Target, an N-acetyltransferase from Pseudomonadota (possibly one domain of it): MIETIVESERLRLRVPGAADRATLHGWFGDRQVMADLGPVRDAVTSDEVLARHDGYRADGLGFWMVERRADGVPVGFCGLKPSDPGRPLAGELEIGWMFGPAHWGQGYAGEAARAVIDWAWAHRPDSRIVAVTARVNVKSQRVMERIGMRAEPTLDYEHPSYPEGDRLRDSVVYVIDRPAP
Starting binder, a 64-residue minibinder: MSEEEREEYRRIAEEFAAANPELYERARRGEVPRSELIAAFRERYPDLPEDPDVYLEIYRVLFR

Predicted structure:
């Protein structure tokens, strides 16, 4: 039995298993998927990312496989992690996602991310959730807005992993606060 | 990373929380952002590696 974390109308989010490794490697190595997220990854660097998410699972976090409930097809990878050290937002609860290109345009990112946010309010004490993306990633920003996050320009920063002039260097930050009781 | 190393990072975080009780409690109550607590921690311990695995142990103490 695969452990389900949260469900939405069309989607199930679950902890990734060994059988998901090839799918995740395919997405991390796909130029279309990674165009506004970062450099494509080979098998070694993809496994490093996956291992880091496994480390978060002891705290109930990490990104989860997103699959369609109707047919079990994996469509994306979405969840929560603490913002990395060495960044201005270090330690903040951060939401993120990536979706397979064949599954774009179906509203899945917004549906999954909304479900993750609602899960976090029910299971986590955090007072807010942040999302960070490149300024050029207009699609992700629209998802952030649609799920109720607001831009917080005072938190924007230059991504330290990218050289000056890189199109991905300018990071924008969105925030959603825990609702009042 | 060894379990001994993990325990040492947790002890350092416990020491920091004990030395900064007002900031720590305000962050726990959501009155200041968690990133503000971490910025203060990094200022106090600037030589710790900026490694997500190291900071995972720090977060486990400071954000409990």
């Amino acid at each position: 039995m695969i452990e389900t974390i949260v469900e939405s109308e069309r989607l199930r989010l679950r902890v990734p298993g060994a059988a998901d490794r090839a799918t995740l490697h395919g997405w991390f190595g796909d130029r279309q998927v990674m165009a506004d997220l970062g450099p494509v990854r080979d098998a070694v660097t993809s496994d490093e990312v996956l291992a880091r998410h496994d480390g978060y699972r002891a705290d109930g976090l990490g990104f989860w496989m997103v699959e369609r409930r109707a047919d079990g097809v994996p469509v994306g990878f979405c969840g929560l992690k603490p913002s990395d050290p060495g960044r201005p937002l270090a330690g903040e609860l951060e939401i993120g996602w990536m979706f397979g290109p064949a599954h774009w345009g179906q509203g899945y990112a917004g549906e999954a991310a909304r479900a993750v946010i609602d899960w976090a309010w029910a299971h986590r004490p955090d007072s807010r959730i942040v999302a960070v993306t490149a300024r050029v990633n207009v699609k992700s920003q629209r998802v952030m807005e649609r799920i109720g996050m607001r831009a917080e320009p005072t938190l924007d920063y230059e991504h330290p992993s990218y050289p000056e002039g890189d199109r991905l260097r300018d990071s924008v930050v969105y925030v959603i606060d825990r609702p009042a009781p | 990373m060894s379990e001994e190393e993990r325990e040492e990072y947790r002890r350092i975080a416990e020491e920091f929380a004990a030395a900064n009780p007002e900031l720590y409690e305000r962050a726990r109550r959501g009155e200041v952002p968690r990133s503000e607590l971490i910025a203060a921690f990094r200022e106090r311990y600037p030589d710790l590696p900026e490694d997500p695995d190291v900071y995972l142990e720090i977060y486990r103490v400071l954000f409990r």

The binder sits against a mixed surface. The target offers helix residues Arg52, Gly55, Tyr56, Ala58 and Asp59, strand residues Pro82, Ser83, Gly91, Glu92 and Arg128, and two loops, Asp84 to Ala90 and Arg124 to Ser127. Greasy patches lie beside charges of both signs. The binder meets this surface with its helix 3, its helix 4 and the loop between them. Structures and binding changes alike are computed predictions, and no measurement has confirmed them.

Each mutant below is built on the incumbent, the best design so far, and compared with it.

## Arg34→Pro + Tyr59→Val

Characterise the effect of Arg34→Pro + Tyr59→Val on binding to the target.

In the starting design, binder Arg34 (helix 3) forms a salt bridge with target Asp126, packs against Gly91 and hydrogen-bonds through its backbone to Glu92. Binder Tyr59 (helix 4) packs on Pro82 and Gly91, and its side chain hydrogen-bonds to the backbone of Ser83 and Gly91. Binding is predicted to suffer badly, so the incumbent stays. The model finds no dependable placement for either new residue. Proline and valine can supply neither the charge nor the side-chain hydrogen bonds, a likely reason, though the two losses cannot be separated.

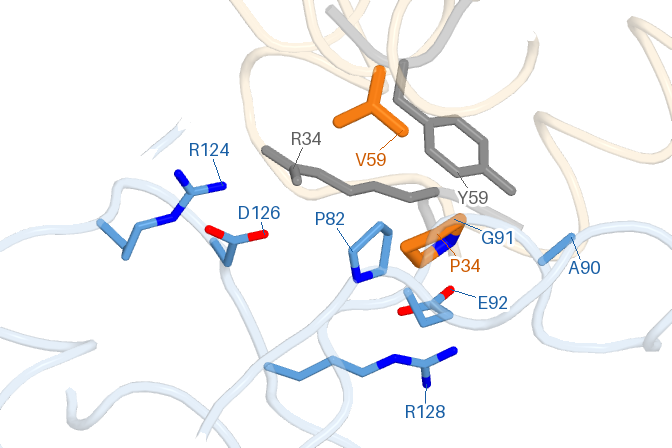
Arg34→Pro + Tyr59→Val laid onto the earlier pose, old side chains gray, new ones orange and target residues blue, including Gly91, Glu92 and Asp126. Here and below, any dashes link polar atoms that lie close in one sampled model; the text counts only contacts that most of the models share.

## Pro33→Asn

What happens to binding if we go with Pro33→Asn?

Binder Pro33 lies in the loop before helix 3 and only grazes target Glu92 and Arg128. Binding is predicted to get much weaker, and the mutation is dropped. Asn33 has no reliable modelled position. So slight a contact does not explain so large a drop; losing proline's stiffness may matter, but that is a guess.

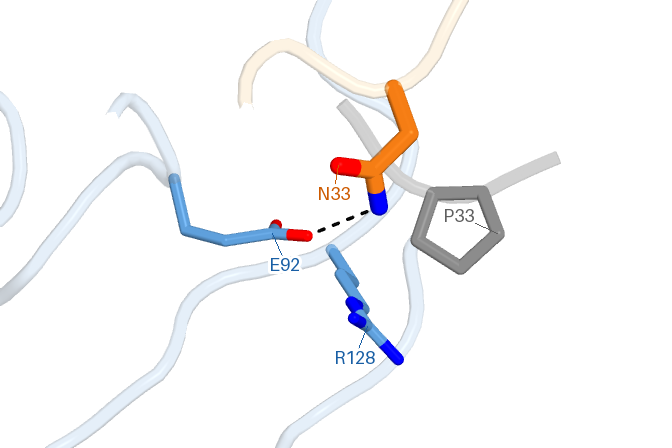
Pro33→Asn, with target Glu92 and Arg128.

## Arg60→Gln

Would Arg60→Gln leave the binder binding the target any differently from the incumbent?

Binder Arg60, on helix 4, forms a salt bridge with target Asp59, packs on it, and uses its side chain to hydrogen-bond to the backbone of Gly55. Yes, far more weakly, by prediction, and the incumbent is unchanged. The contacts of Gln60 cannot be read with any trust. Glutamine is polar but uncharged, so the loss of attraction to Asp59 is the probable cause.

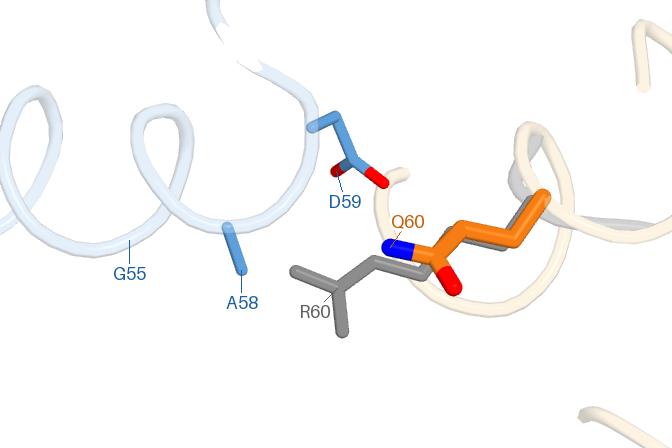
Arg60→Gln laid onto the earlier pose, with target Gly55, Ala58 and Asp59.

## Glu50→Pro

Characterise the effect of Glu50→Pro on binding to the target.

Binder Glu50 sits in the loop leading into helix 4 and packs on target Gly86. Binding is predicted to improve, and Pro50 is carried forward. The new residue packs on target Pro85, and binder Arg42 gains a side-chain hydrogen bond to the backbone of Pro85. There is a price: Leu56 loses its packing on Gly55, and Arg60 its hydrogen bond there. Presumably a compact, greasy residue suits this proline-containing loop better than a charged one.

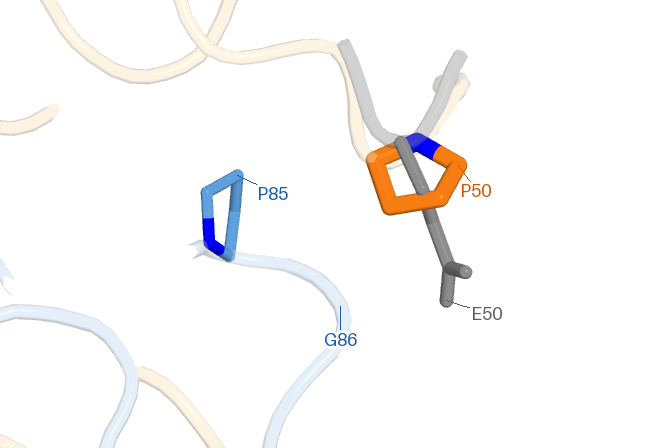
Glu50→Pro, with target Pro85 and Gly86.

## Arg60→His

What happens to binding if we go with Arg60→His?

In the new incumbent, binder Arg60 still holds its salt bridge with target Asp59. Binding is predicted to become far weaker, so Arg60 remains. No trustworthy arrangement emerges for His60. Histidine is shorter than arginine and usually carries less positive charge, so in this background it may hold Asp59 less well.

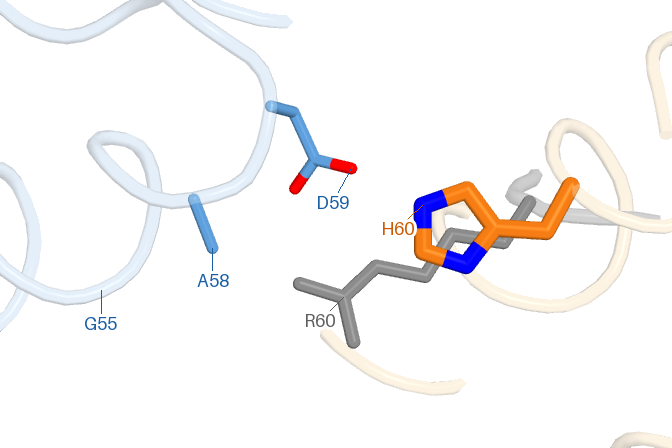
Arg60→His laid onto the earlier pose, with target Gly55, Ala58 and Asp59.

## Arg60→His + Phe63→Leu

Would Arg60→His + Phe63→Leu leave the binder binding the target any differently from the incumbent?

Arg60 pairs with target Asp59, as before; binder Phe63, near the end of helix 4, packs on target Gly91. Yes, much more weakly, according to the prediction, and neither mutation is kept. Neither new side chain settles into a dependable position. The weaker charge at position 60 may again contribute, but the pair alone does not show what Leu63 adds.

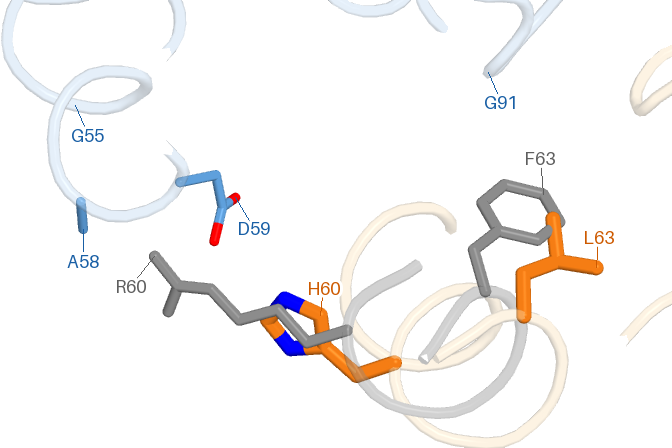
Arg60→His + Phe63→Leu, with target Gly55, Ala58, Asp59 and Gly91.

## Phe63→Leu

Characterise the effect of Phe63→Leu on binding to the target.

This mutant isolates the second half of the previous pair, replacing the Phe63 that packs on target Gly91. Binding is predicted to suffer heavily, and Phe63 stays. The pose of Leu63 is too uncertain to interpret. Leucine is smaller and not aromatic, yet still greasy, so the contacts do not really account for the size of the loss.

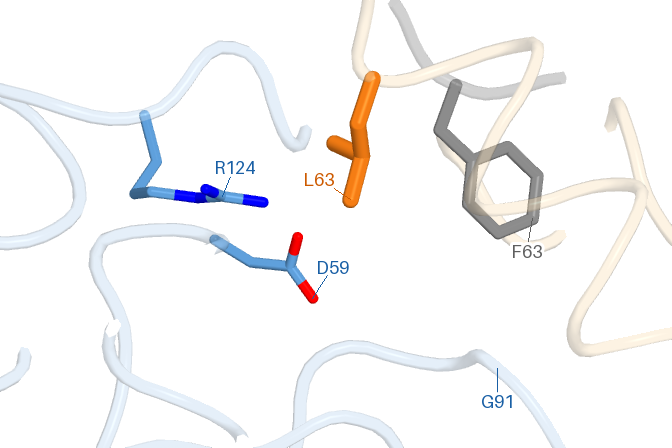
Phe63→Leu, with target Asp59, Gly91 and Arg124.

## Ile12→Leu + Tyr24→Arg

What happens to binding if we go with Ile12→Leu + Tyr24→Arg?

Binder Ile12 (helix 1) and Tyr24 (helix 2) have no steady contact with the target. Binding is predicted to improve, and both mutations join the incumbent. Leu12 and Arg24 make no steady target contact either, and Phe63 even loses its packing on Gly91. The interface therefore offers no explanation. An effect on the binder's own fold is possible, and the credit cannot be divided between the two.

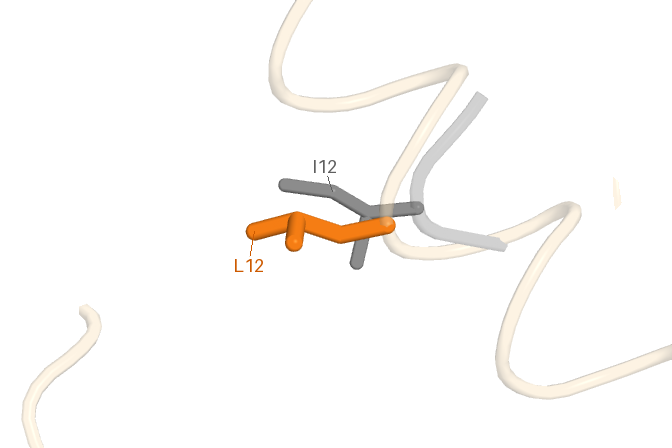
Ile12→Leu, where no target residue is close enough to be drawn.

## Ser35→Lys + Pro50→Arg + Pro52→His

Would Ser35→Lys + Pro50→Arg + Pro52→His leave the binder binding the target any differently from the incumbent?

Binder Ser35 (helix 3) packs on target Leu89 and Glu92 and hydrogen-bonds to Glu92 through both backbone and side chain. Pro50 packs on Gly86, and Pro52, at the start of helix 4, on Arg52 and Pro85. Yes, far more weakly, as modelled, so all three old residues remain. None of the replacements is placed reliably. Larger, polar side chains may fit these snug contacts poorly, but three changes at once hide the main culprit.

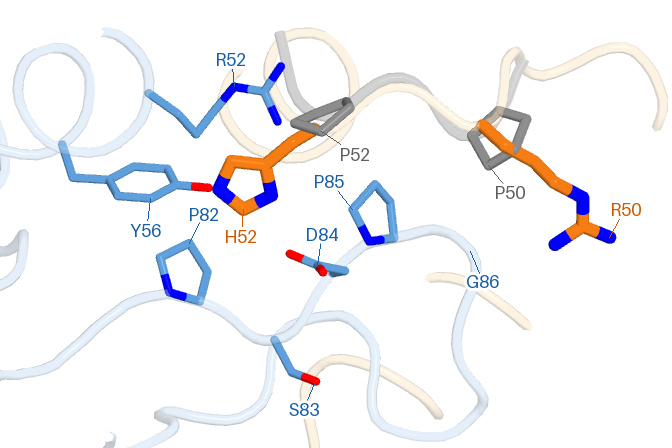
Pro50→Arg and Pro52→His laid onto the earlier pose, with target residues including Arg52, Pro85 and Gly86.

## Ile38→Phe

Characterise the effect of Ile38→Phe on binding to the target.

Binder Ile38, on helix 3, packs on target Ala90. Binding is predicted to suffer severely, and Ile38 stays. Here the new contacts can be read: Phe38 packs on Ala90 and Gly91, Leu56 regains Gly55, and Tyr59 reaches Tyr56 and Asp59. In exchange, Ser35 loses its backbone hydrogen bond to Glu92, Arg42 its hydrogen bond to the backbone of Pro85, and Pro33 its packing on Arg128. The bulkier ring probably shifts the neighbours, so more contact at one position does not mean a better interface.

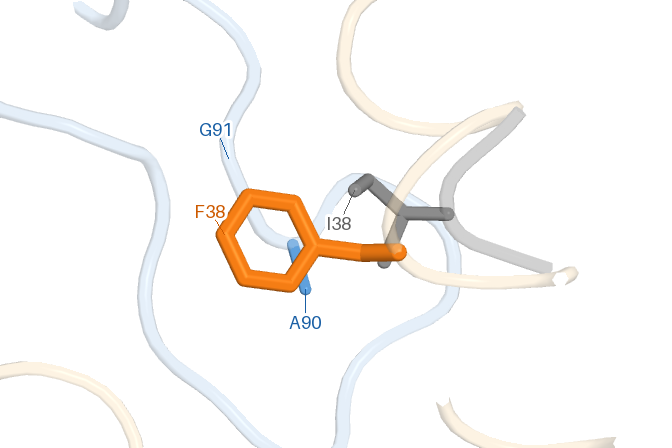
Ile38→Phe, with target Ala90 and Gly91.

## Arg34→Phe + Ile38→Tyr + Arg42→Thr

What happens to binding if we go with Arg34→Phe + Ile38→Tyr + Arg42→Thr?

All three lie on helix 3: Arg34 forms a salt bridge with target Asp126, Ile38 packs on Ala90, and Arg42 hydrogen-bonds to the backbone of Pro85. Binding is predicted to weaken greatly, and the incumbent holds. The model gives no usable picture of the new side chains. Phenylalanine cannot replace the charge facing Asp126, one likely factor among three.

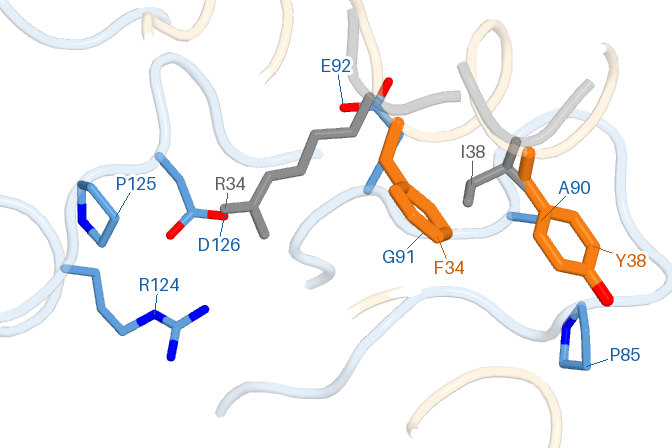
Arg34→Phe and Ile38→Tyr laid onto the earlier pose, with target residues including Ala90, Glu92 and Asp126.

## Ser35→Asp

Would Ser35→Asp leave the binder binding the target any differently from the incumbent?

Binder Ser35 packs on target Leu89 and Glu92 and hydrogen-bonds to Glu92 through backbone and side chain. Yes, much more weakly, the prediction says, and Ser35 is retained. Asp35 has no well-defined contacts. It brings a negative charge up to the negative Glu92, so repulsion is the natural inference.

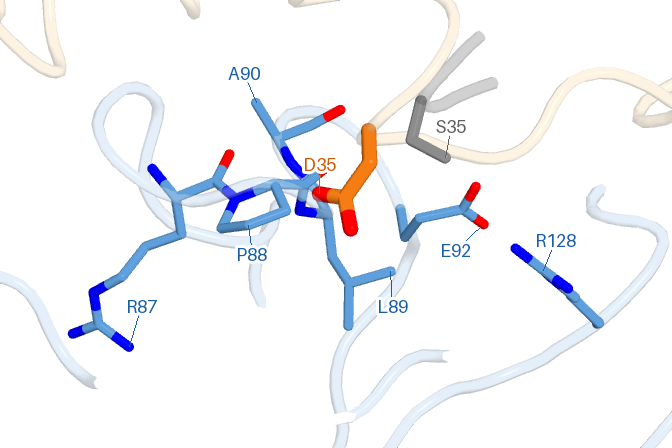
Ser35→Asp laid onto the earlier pose, with target residues including Leu89, Glu92 and Arg128.

## Pro33→Asp + Leu56→Arg

Characterise the effect of Pro33→Asp + Leu56→Arg on binding to the target.

Binder Pro33 now packs on target Arg128, while Leu56, on helix 4, packs on Tyr56. Binding is predicted to suffer greatly, and both mutations are discarded. Neither newcomer has a reliable pose. An aspartate near Arg128 might look attractive on charge alone, so the swap of greasy leucine for charged arginine beside Tyr56 is the likelier problem, though nothing here isolates it.

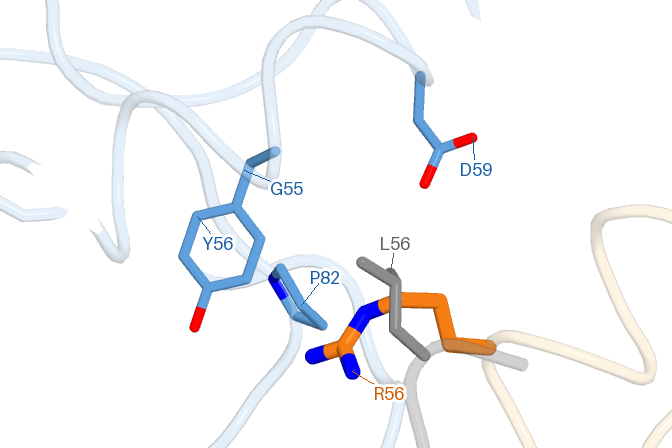
Leu56→Arg, with target Gly55, Tyr56, Asp59 and Pro82.

## Arg34→Gln + Ile38→Leu + Arg60→Gln

What happens to binding if we go with Arg34→Gln + Ile38→Leu + Arg60→Gln?

Arg34 and Arg60 form salt bridges with target Asp126 and Asp59 respectively, and Ile38 packs on Ala90. Binding is predicted to get far weaker, leaving the incumbent in place. The new contacts remain unresolved. Two positive charges facing acidic residues disappear together, which probably costs more than the mild Ile38→Leu change, but the shares are unknown.

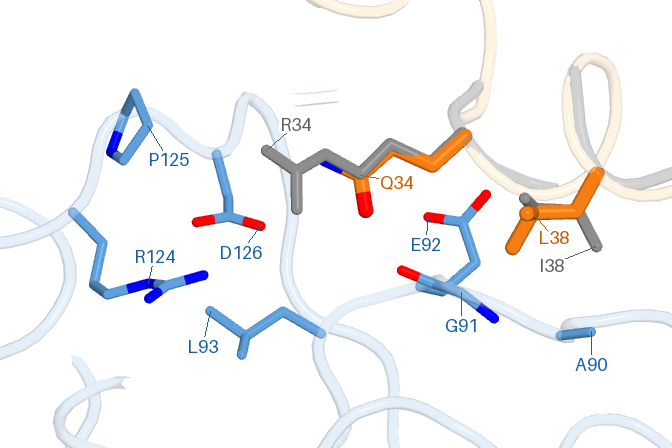
Arg34→Gln and Ile38→Leu laid onto the earlier pose, with target residues including Ala90, Glu92 and Asp126.

## Asp51→Leu + Leu56→Phe + Phe63→Tyr

Would Asp51→Leu + Leu56→Phe + Phe63→Tyr leave the binder binding the target any differently from the incumbent?

Binder Asp51, in the loop before helix 4, hardly reaches target Pro85; Leu56 packs on Tyr56; Phe63 has only a faint touch on Gly91. Yes, far more weakly, in the computed ranking, and none of the three is adopted. Their modelled positions are not dependable. With two weak contacts and a greasy-for-greasy swap at position 56, the old contacts do not explain the drop.

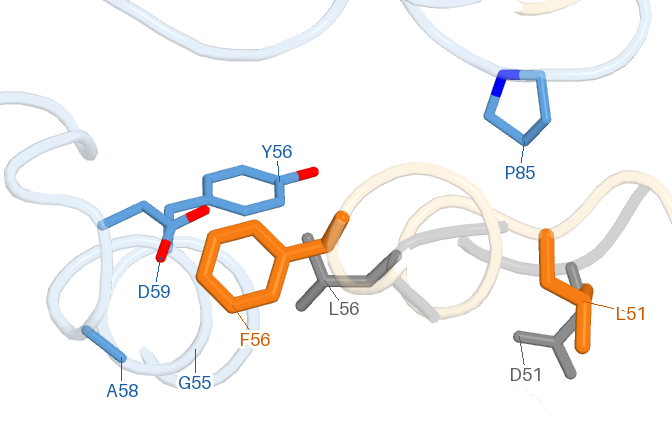
Asp51→Leu and Leu56→Phe, with target residues including Tyr56, Asp59 and Pro85.

## Leu56→Phe + Arg60→Glu + Phe63→Val

Characterise the effect of Leu56→Phe + Arg60→Glu + Phe63→Val on binding to the target.

Leu56 packs on target Tyr56, Arg60 packs on Asp59 and forms a salt bridge with it, and Phe63 lightly meets Gly91. Binding is predicted to suffer very markedly, so the incumbent survives. The replacements cannot be placed with assurance. Glu60 would set negative against negative at Asp59, the clearest suspect, although the other two changes may also contribute.

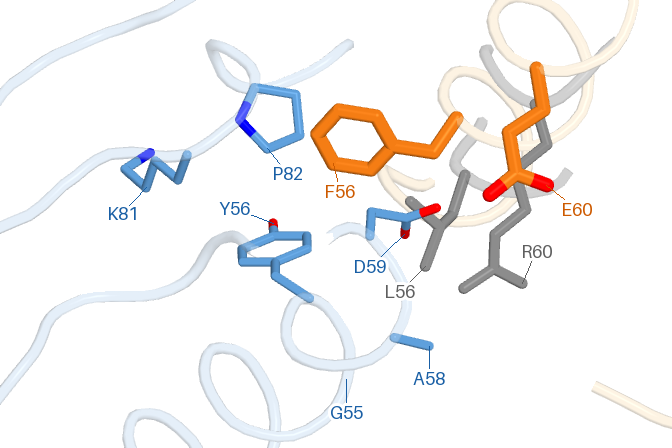
Leu56→Phe and Arg60→Glu laid onto the earlier pose, with target residues including Tyr56 and Asp59.

## Tyr59→Arg

What happens to binding if we go with Tyr59→Arg?

Binder Tyr59 packs on target Pro82 and Gly91, and its side chain hydrogen-bonds to the backbone of Ser83 and Gly91. Binding is predicted to be much weaker, and Tyr59 stays. Arg59 finds no settled place in the model. Arginine can still hydrogen-bond but lacks the aromatic ring, so the lost packing is a reasonable explanation.

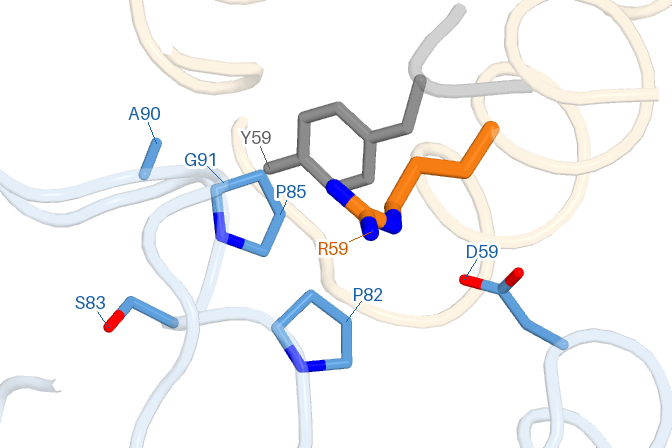
Tyr59→Arg, with target residues including Pro82, Ser83 and Gly91.

## Pro21→Arg + Arg60→His + Phe63→Leu

Would Pro21→Arg + Arg60→His + Phe63→Leu leave the binder binding the target any differently from the incumbent?

Binder Pro21 (helix 2) has no steady target contact. Arg60 packs on target Asp59 and forms a salt bridge with it, and Phe63 scarcely meets Gly91. Yes, more strongly, by prediction, and all three mutations are carried forward. His60 hydrogen-bonds to Asp59 and packs on it, Leu63 packs on Gly91, Leu56 regains Gly55, and Pro50 and Tyr59 pack on Pro85. Pro33 loses Arg128, and Arg42 its hydrogen bond to Pro85.

His60 and Leu63 did badly together earlier, before Leu12, Arg24 and Arg21 were present. Their effect therefore seems to depend on the rest of the binder. Arg21 still makes no steady target contact, so the interface does not reveal its role.

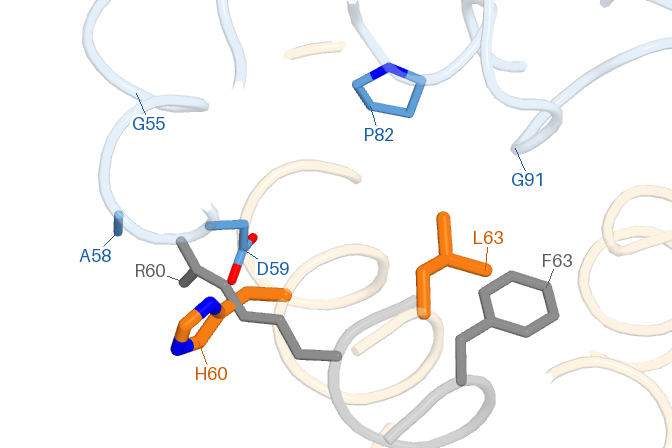
Arg60→His + Phe63→Leu, with target Gly55, Ala58, Asp59, Pro82 and Gly91.

## What this target wants from a binder

The last mutant is the overall best, predicted to bind far better than the starting design. It carries Ile12→Leu, Pro21→Arg, Tyr24→Arg, Glu50→Pro, Arg60→His and Phe63→Leu.

Final binder: MSEEEREEYRRLAEEFAAANRELRERARRGEVPRSELIAAFRERYPDLPPDPDVYLEIYHVLLR

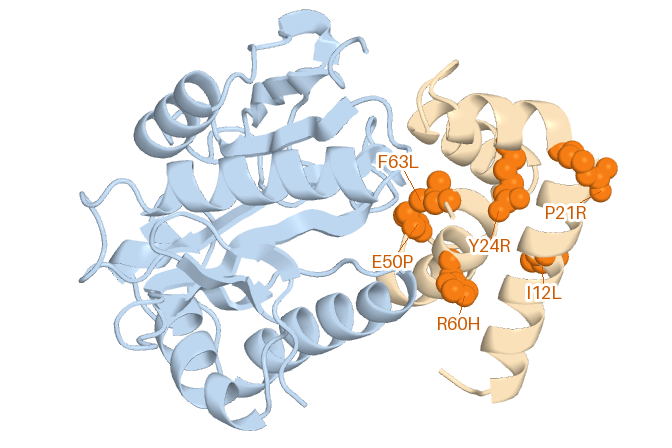
The whole final complex, target pale blue and binder pale orange, with the side chains that differ from the start as orange spheres.

On helix 3, the predictions favor a small serine at position 35, where aspartate alone does badly beside target Glu92. They favor isoleucine at 38 against Ala90, since phenylalanine alone does badly there. Arginine at 34, facing Asp126, looks valuable, but every replacement came with other mutations.

In the loop and helix 4, proline at 50 is supported by a single change and suits Pro85 and Gly86. Tyrosine at 59 supplies both an aromatic ring and side-chain hydrogen bonds; arginine alone fails to replace it. Greasy residues at 52 and 56 appear to suit Pro85 and Tyr56, though no mutant tests either alone.

Position 60 needs a partner for Asp59. Arginine serves early on, and histidine only in the final background; glutamine fares badly, and a negative charge is best avoided. Position 63 wants a greasy residue against Gly91, with leucine succeeding only in that same final company. Pro33 is best left alone, although its contacts do not say why.

Two cautions follow. A mutation rejected in one background may be worth retrying in another, and positions far from the target can still shift the prediction.